Side-chain swaps in a nanobody against At1g01640

The target is the Arabidopsis thaliana BTB/POZ domain-containing protein At1g01640: MTEAEQKAAFLGGLVVSFKEQMHTDVLVKPGEEAPPIPTHKAVLAARSKVFRNMLDSDECKTSPEESITLPDLSHDELKSLLEFLYSGNLKAPYNQYRSLYLAADKYDISYLQDVCRNHFIASLSSRNVLDILELASIPCDTILKDAAINHIVKHMEEVVVPMKYETFVQRNPDLSVEITRAYLRETKAKAKDHGAPLNGNTRPRIW

The starting binder is a nanobody: QVQLVESGGALVQPGGSLRLSCAASGFTFSDYLMFWYRQAPGKEREWVAGMSANGITTSYEDSVKGRFTISRDDARNTVYLQMNSLKPEDTAVYYCAAKSYFDNNYDYWGQGTQVTVSS

Here is the predicted structure of the unmutated complex.
Amino acid sequence: MTEAEQKAAFLGGLVVSFKEQMHTDVLVKPGEEAPPIPTHKAVLAARSKVFRNMLDSDECKTSPEESITLPDLSHDELKSLLEFLYSGNLKAPYNQYRSLYLAADKYDISYLQDVCRNHFIASLSSRNVLDILELASIPCDTILKDAAINHIVKHMEEVVVPMKYETFVQRNPDLSVEITRAYLRETKAKAKDHGAPLNGNTRPRIW
Amino acid sequence: QVQLVESGGALVQPGGSLRLSCAASGFTFSDYLMFWYRQAPGKEREWVAGMSANGITTSYEDSVKGRFTISRDDARNTVYLQMNSLKPEDTAVYYCAAKSYFDNNYDYWGQGTQVTVSS
């Protein structure tokens, strides 16, 4: 067994304490009617300054069973989040990643946000890229946003021809301007890279 | 009419292999995350494997990692689960599911197919 494996096994005791509810001192409630999940204040506070502040709040301290509520998560999403805080490994099905990405921003859990972002980048397609771009705009995630815009620019016809793009523009006029400007920069860069003079009698229409 | 129809469930001996199929219709297959779930008697339904809509990324529950492989064939609107080195604890009804990141009202489920692993 390597040193890395030995260290992981040692830290696994924290995960066991969560799963077996050993000496928990706070309840975490999802946004739906479901059983609260017993958790440890120390883990919550260590992983998120937002959770630390919530635990110090009058609402938590005055409740009969000391609890905090994460209203934007389902019970399963909440379980996935809490397990991640103990283990550092996200074992959730991919359909939870949108909610966990947004929760990671809301509760300032940067590593969880990085894990979710990397998944969205890897899963980009012309059919989902507008949704991913809208998603990235909520936390102002420039890494995911730039990846999404780059995909759009490289697949412009596939993305802008369908009716979905008109709906996207109505909701997001500022992003549509950014996409247009990014496309123009790419078109200008390609002309420069090929070294070809633009000797045609008409300029390309970029929009 | 959306349909997900699983097939391939059978009785097998420990160490055996099965391939499950899930044929999809009634929606744009390439837009959806595809999943396999399973439910053993008296237990909650649990996630087994997932695949992104573009087919590039996959993930697996720890107890099946290295033994099960999810794949998809967009031309046939079908998702597969190749199950190798089967164990008695893999005994369950296996369900195919189609889900989206961005459309909370449109999770689709199949009817399930029974897999039984016993001596």

The site spans helices and loops, mainly in two stretches of the target, K91 to R98 and H119 to L135. The nanobody meets it with its framework and all three binding loops, CDR1 to CDR3. Residues are numbered sequentially along each chain, with no antibody scheme.

All structures, and all verdicts on whether binding rises, falls or holds, are computed rather than measured. Each variant is built on and compared with the parent sequence, meaning the best design up to that point.

1. What does F35Y+T58W do in CDR1 and CDR2? It scores far below the starting design, which remains the parent sequence. Binder F35 originally rests against target P93, Y94 and N95, while the backbone of binder T58 hydrogen-bonds to target Y94. The variant cannot be placed reliably on the target. Added bulk may crowd this patch, but neither swap can be blamed alone.

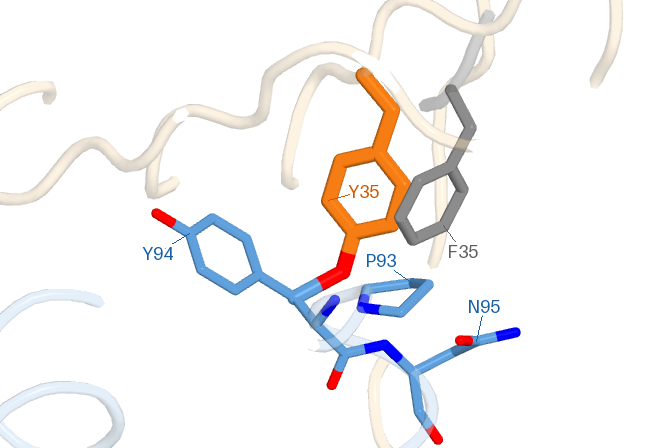
F35Y beside target P93, Y94 and N95, with the old side chain gray, the new one orange and target residues blue. Dashes in these pictures mark polar contacts in a single prediction; only those that persist from model to model count as bonds in the text.

2. How does F35L+G50W fare in the same two loops? It underperforms badly in silico and is dropped. Leucine removes the ring at binder position 35, and tryptophan replaces a glycine that only grazes target Y94. No dependable binding pose emerges. Lack of room at position 50 is a plausible cause, though the pair does not separate the two effects.

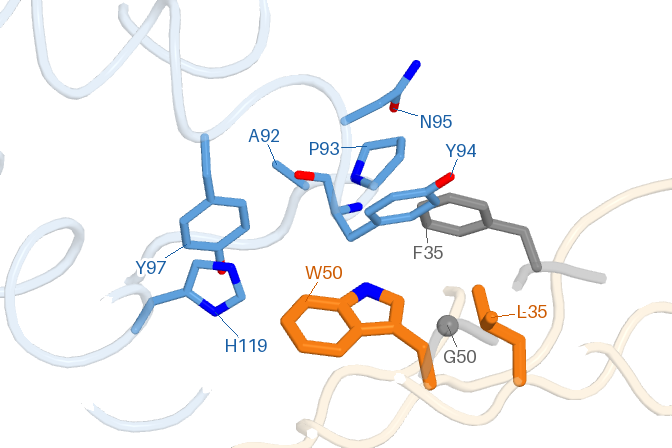
F35L+G50W with target A92 to N95, Y97 and H119.

3. What about F35Q+T57V, again in CDR1 and CDR2? The modelled interface improves, and this variant becomes the parent sequence. Binder Q35 keeps the contact with target P93 and trades the ring's other packing for hydrogen bonds to target N95 and the backbone of Y94. Binder V57 lies against target Y94, as threonine did, and also reaches A122. An amide may suit the polar groups and valine the small nonpolar alanine, but the credit belongs to the pair.

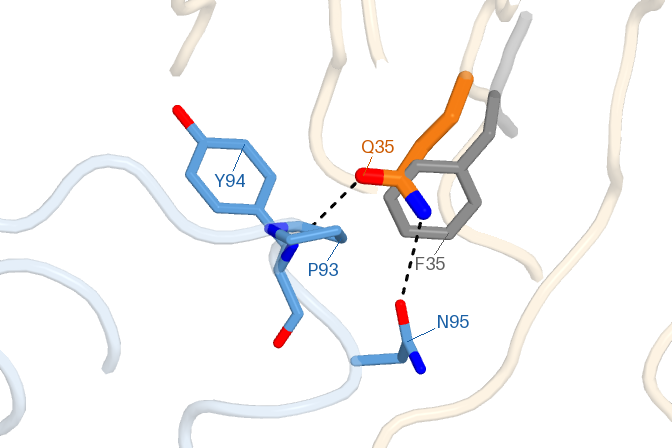
F35Q with target P93, Y94 and N95.

4. What follows from F102N in CDR3? It is predicted to diminish binding sharply and is not kept. In the parent sequence, binder F102 nestles against target R98, D131, I132 and L135, whereas with asparagine the nanobody's placement is uncertain. A small polar amide probably cannot cover the nonpolar isoleucine and leucine as a phenyl ring does.

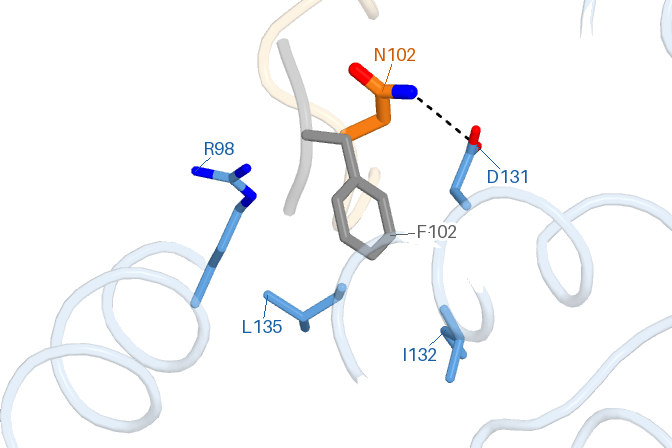
F102N with target R98, D131, I132 and L135.

5. Does I56V in CDR2 make a difference? Yes, it scores above the parent sequence and is carried forward. Valine is one carbon smaller than isoleucine, and both merely brush target A122, so the contacts do not explain the gain.

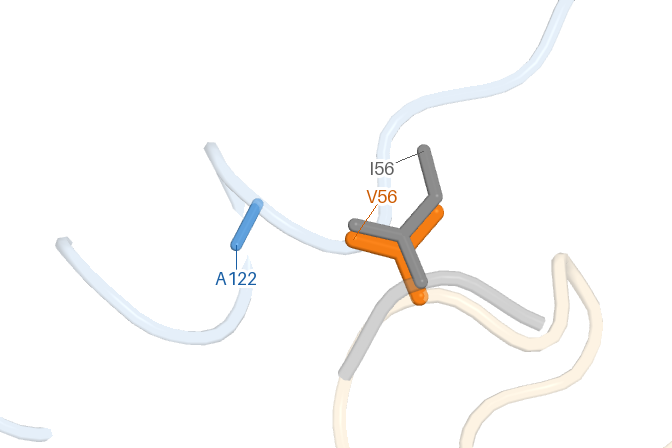
I56V with target A122.

6. How does S52Y in CDR2 compare? It scores far below the parent sequence, so serine stays. Binder S52 makes only glancing contact with target Y94 and S123, and the tyrosine variant has no trustworthy pose. The serine probably occupies a gap too narrow for an aromatic ring: light contact need not mean spare room.

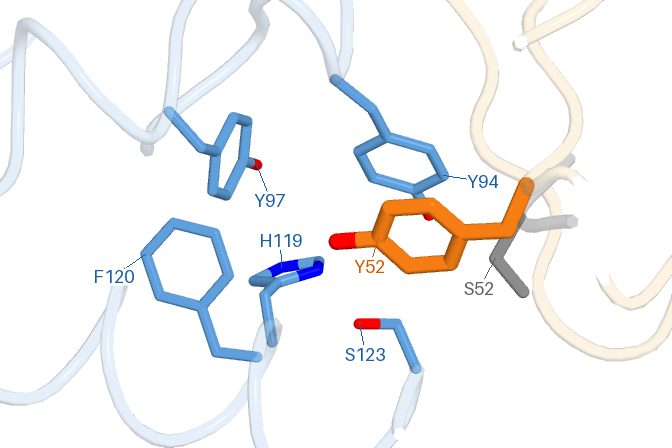
S52Y with target Y94, Y97, H119, F120 and S123.

7. What happens with S59M in CDR2? The modelled interface deteriorates, and the swap is set aside. Like serine, methionine sits against target Y94 and hydrogen-bonds to it through the binder backbone. Elsewhere, binder S30 gains contact with target R127 and binder V57 with target H119, but binder N54 loses its hydrogen bond to the backbone of target A122. The longer side chain may shift the loop at a cost that the added packing does not repay.

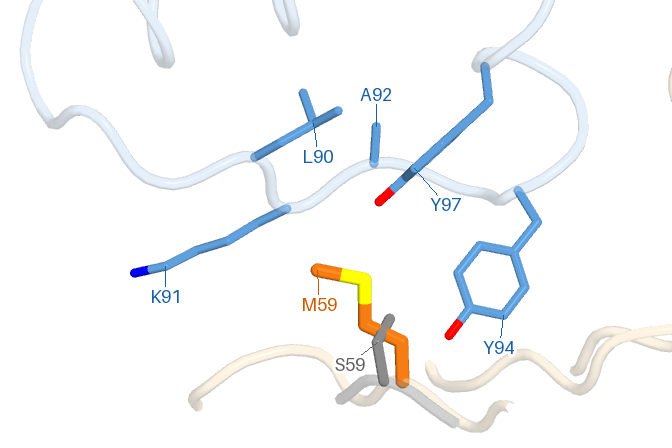
S59M with target L90, K91, A92, Y94 and Y97.

8. What is the effect of F102D in CDR3? The variant underperforms severely in silico and is discarded. The ring that lay against target R98, D131, I132 and L135 is gone, and no reliable arrangement results. Aspartate is short and negative, presumably a poor match for both the nonpolar side chains and the like charge of target D131.

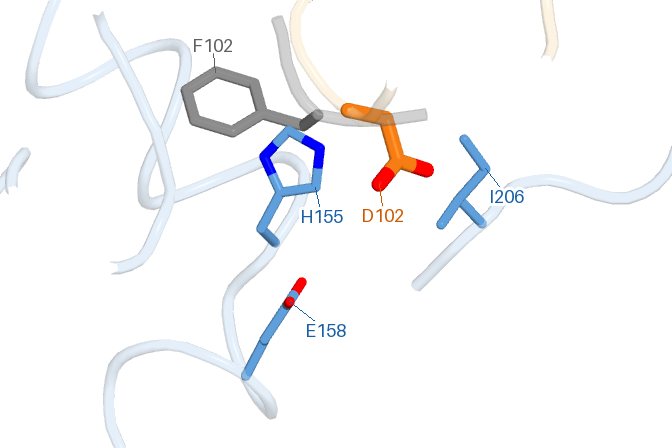
F102D, with the old binder laid onto the new pose and target H155, E158 and I206 drawn.

9. Does A53S in CDR2 change anything? Predicted binding is about the same, and the parent sequence stands. Binder A53 has no consistent target contact, while serine just reaches target N128. Binder S30 also loses a hydrogen bond to target R127. A small hydroxyl seems to be tolerated at this edge of the site without net benefit.

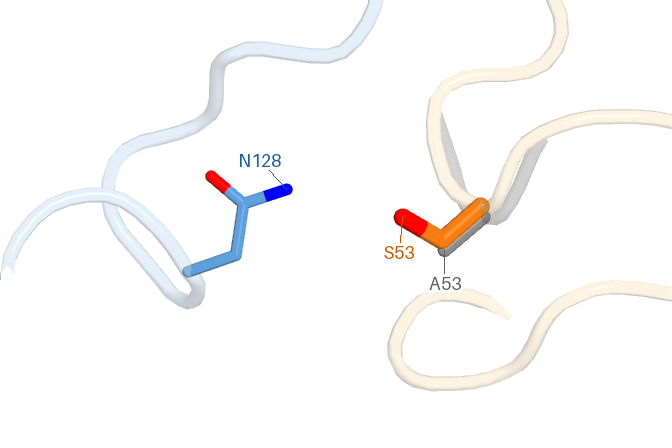
A53S with target N128.

10. And A53T at the same position? It scores below the parent sequence, so alanine is retained. Threonine forms a hydrogen bond to target N128 that alanine cannot, and binder S59 now bonds to target Y94 through its side chain instead of its backbone. The branched threonine may fit the loop less easily than alanine or serine. A new hydrogen bond need not be a gain, since it often replaces bonds to water.

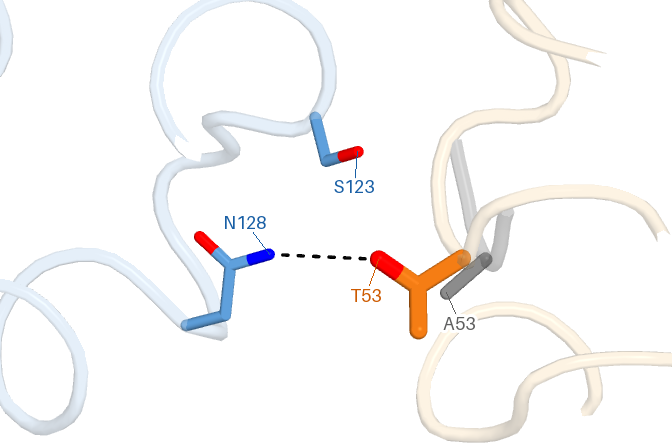
A53T with target S123 and N128.

11. Where does K99Q in CDR3 lead? It is predicted to boost binding greatly and joins the parent sequence. Both lysine and glutamine lean on target N95, but in the variant binder Y101 gains packing against target Y97. A neutral amide may be easier to bury than a positive charge, and may let the loop settle more closely.

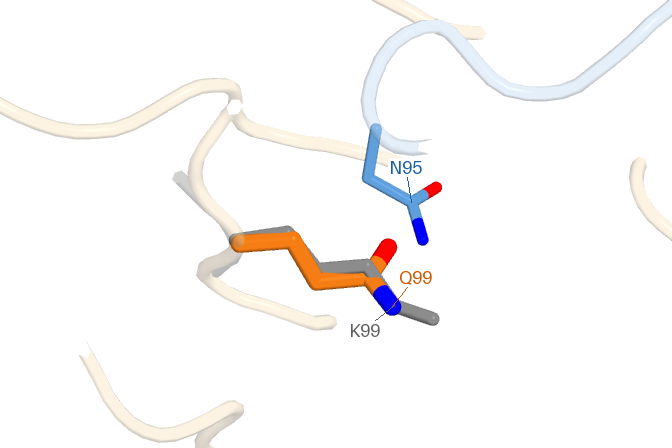
K99Q with target N95.

12. What does G50Y do in CDR2? It scores far below the parent sequence and is left behind. Glycine only skims target Y94, and with tyrosine no convincing pose is found. This single swap supports the idea that binder position 50 has no space for a large ring, which would also fit the result for F35L+G50W.

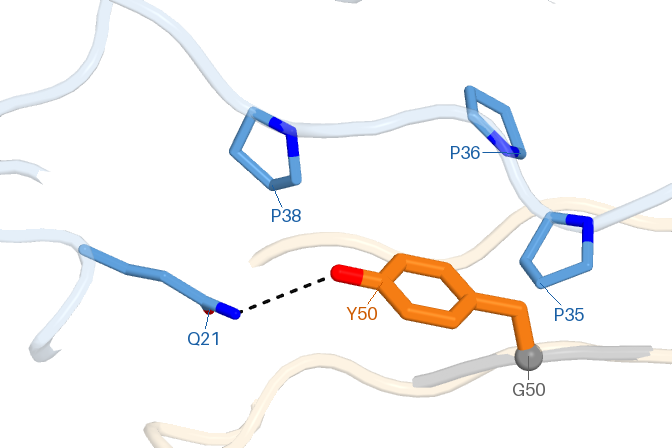
G50Y, with the old binder laid onto the new pose and target Q21, P35, P36 and P38 drawn.

13. How does F102R in CDR3 fare? It is predicted to diminish binding steeply, so phenylalanine stays. The packing against target R98, D131, I132 and L135 gives way to an uncertain pose. Arginine could in principle pair with target D131, but it also brings positive charge toward target R98. With asparagine, aspartate and arginine all faring poorly, this patch appears to want a nonpolar partner.

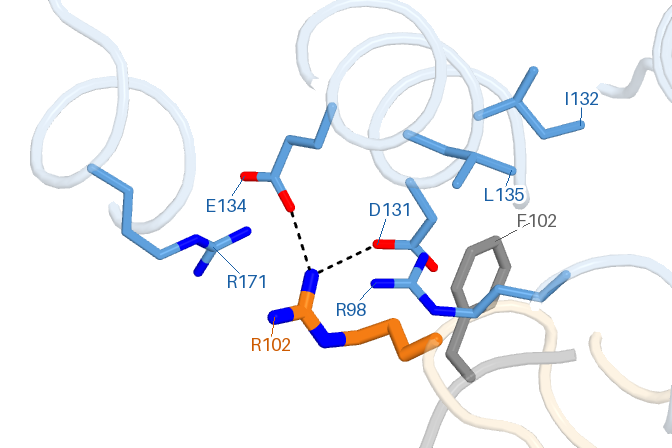
F102R with target R98, D131, I132, E134, L135 and R171.

14. What comes of L33N in CDR1? It slightly outperforms the parent sequence in silico and is kept. Leucine touches target Y94 and N95, whereas asparagine touches only Y94. Binder D31 gains packing with target R127, binder S52 gains it with target S123, and the backbone hydrogen bond to target Y94 from binder T58 gives way to one from G50. Binder Q35 loses its hydrogen bond to target N95. The small gain may reflect this resettling more than any single contact.

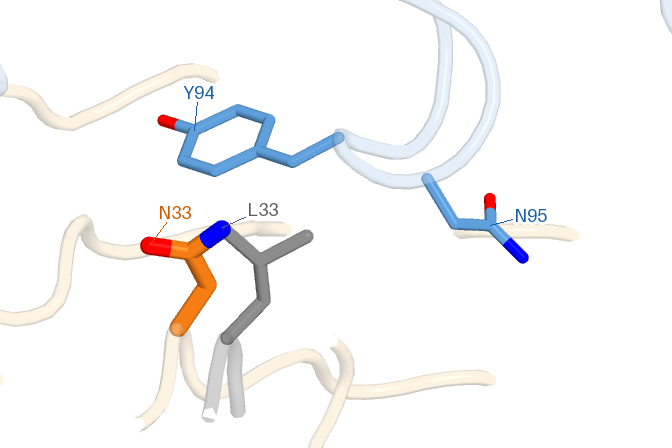
L33N with target Y94 and N95.

The best design overall carries L33N+F35Q+I56V+T57V+K99Q and scores far above the start, with a confidently predicted interface: QVQLVESGGALVQPGGSLRLSCAASGFTFSDYNMQWYRQAPGKEREWVAGMSANGVVTSYEDSVKGRFTISRDDARNTVYLQMNSLKPEDTAVYYCAAQSYFDNNYDYWGQGTQVTVSS

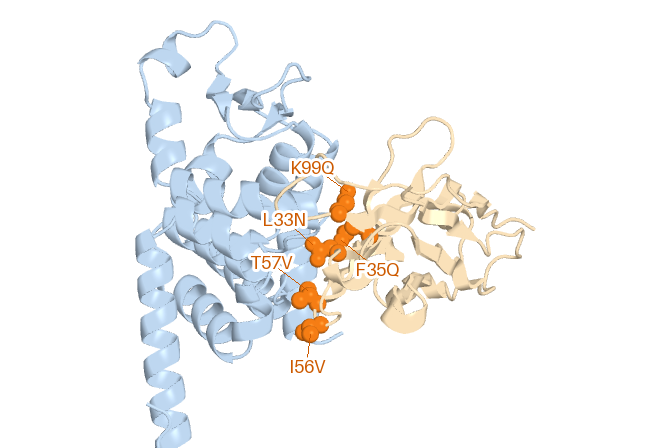
The whole final complex, with the target pale blue, the binder pale orange and side chains that differ from the start as orange spheres.

What, then, does this target want from a binder? The predictions favor two aromatic side chains in CDR3. Binder F102 covers target I132, L135 and their charged neighbors. Binder Y101, which is never swapped, lies against target Y94, Y97 and F120 and hydrogen-bonds to H119 and S123. At binder position 99, beside target N95, neutral glutamine is much preferred to lysine.

Around target Y94, the models favor small or polar binder residues: N33, Q35, G50 and S59. Valine suits binder positions 56 and 57, although V57 and Q35 are supported only as a pair. In the final model, binder N54 hydrogen-bonds to the target backbone from A122 to L124, and framework Y37 and W47 rest on target P93. Salt bridges join binder D31 to target R127 and binder D62 to target K91.

The predictions argue against large rings at binder positions 50 and 52, polar or charged replacements for F102, and the pair F35Y+T58W. Methionine at 59 and threonine at 53 are also disfavored, less severely, even though each brings new contacts.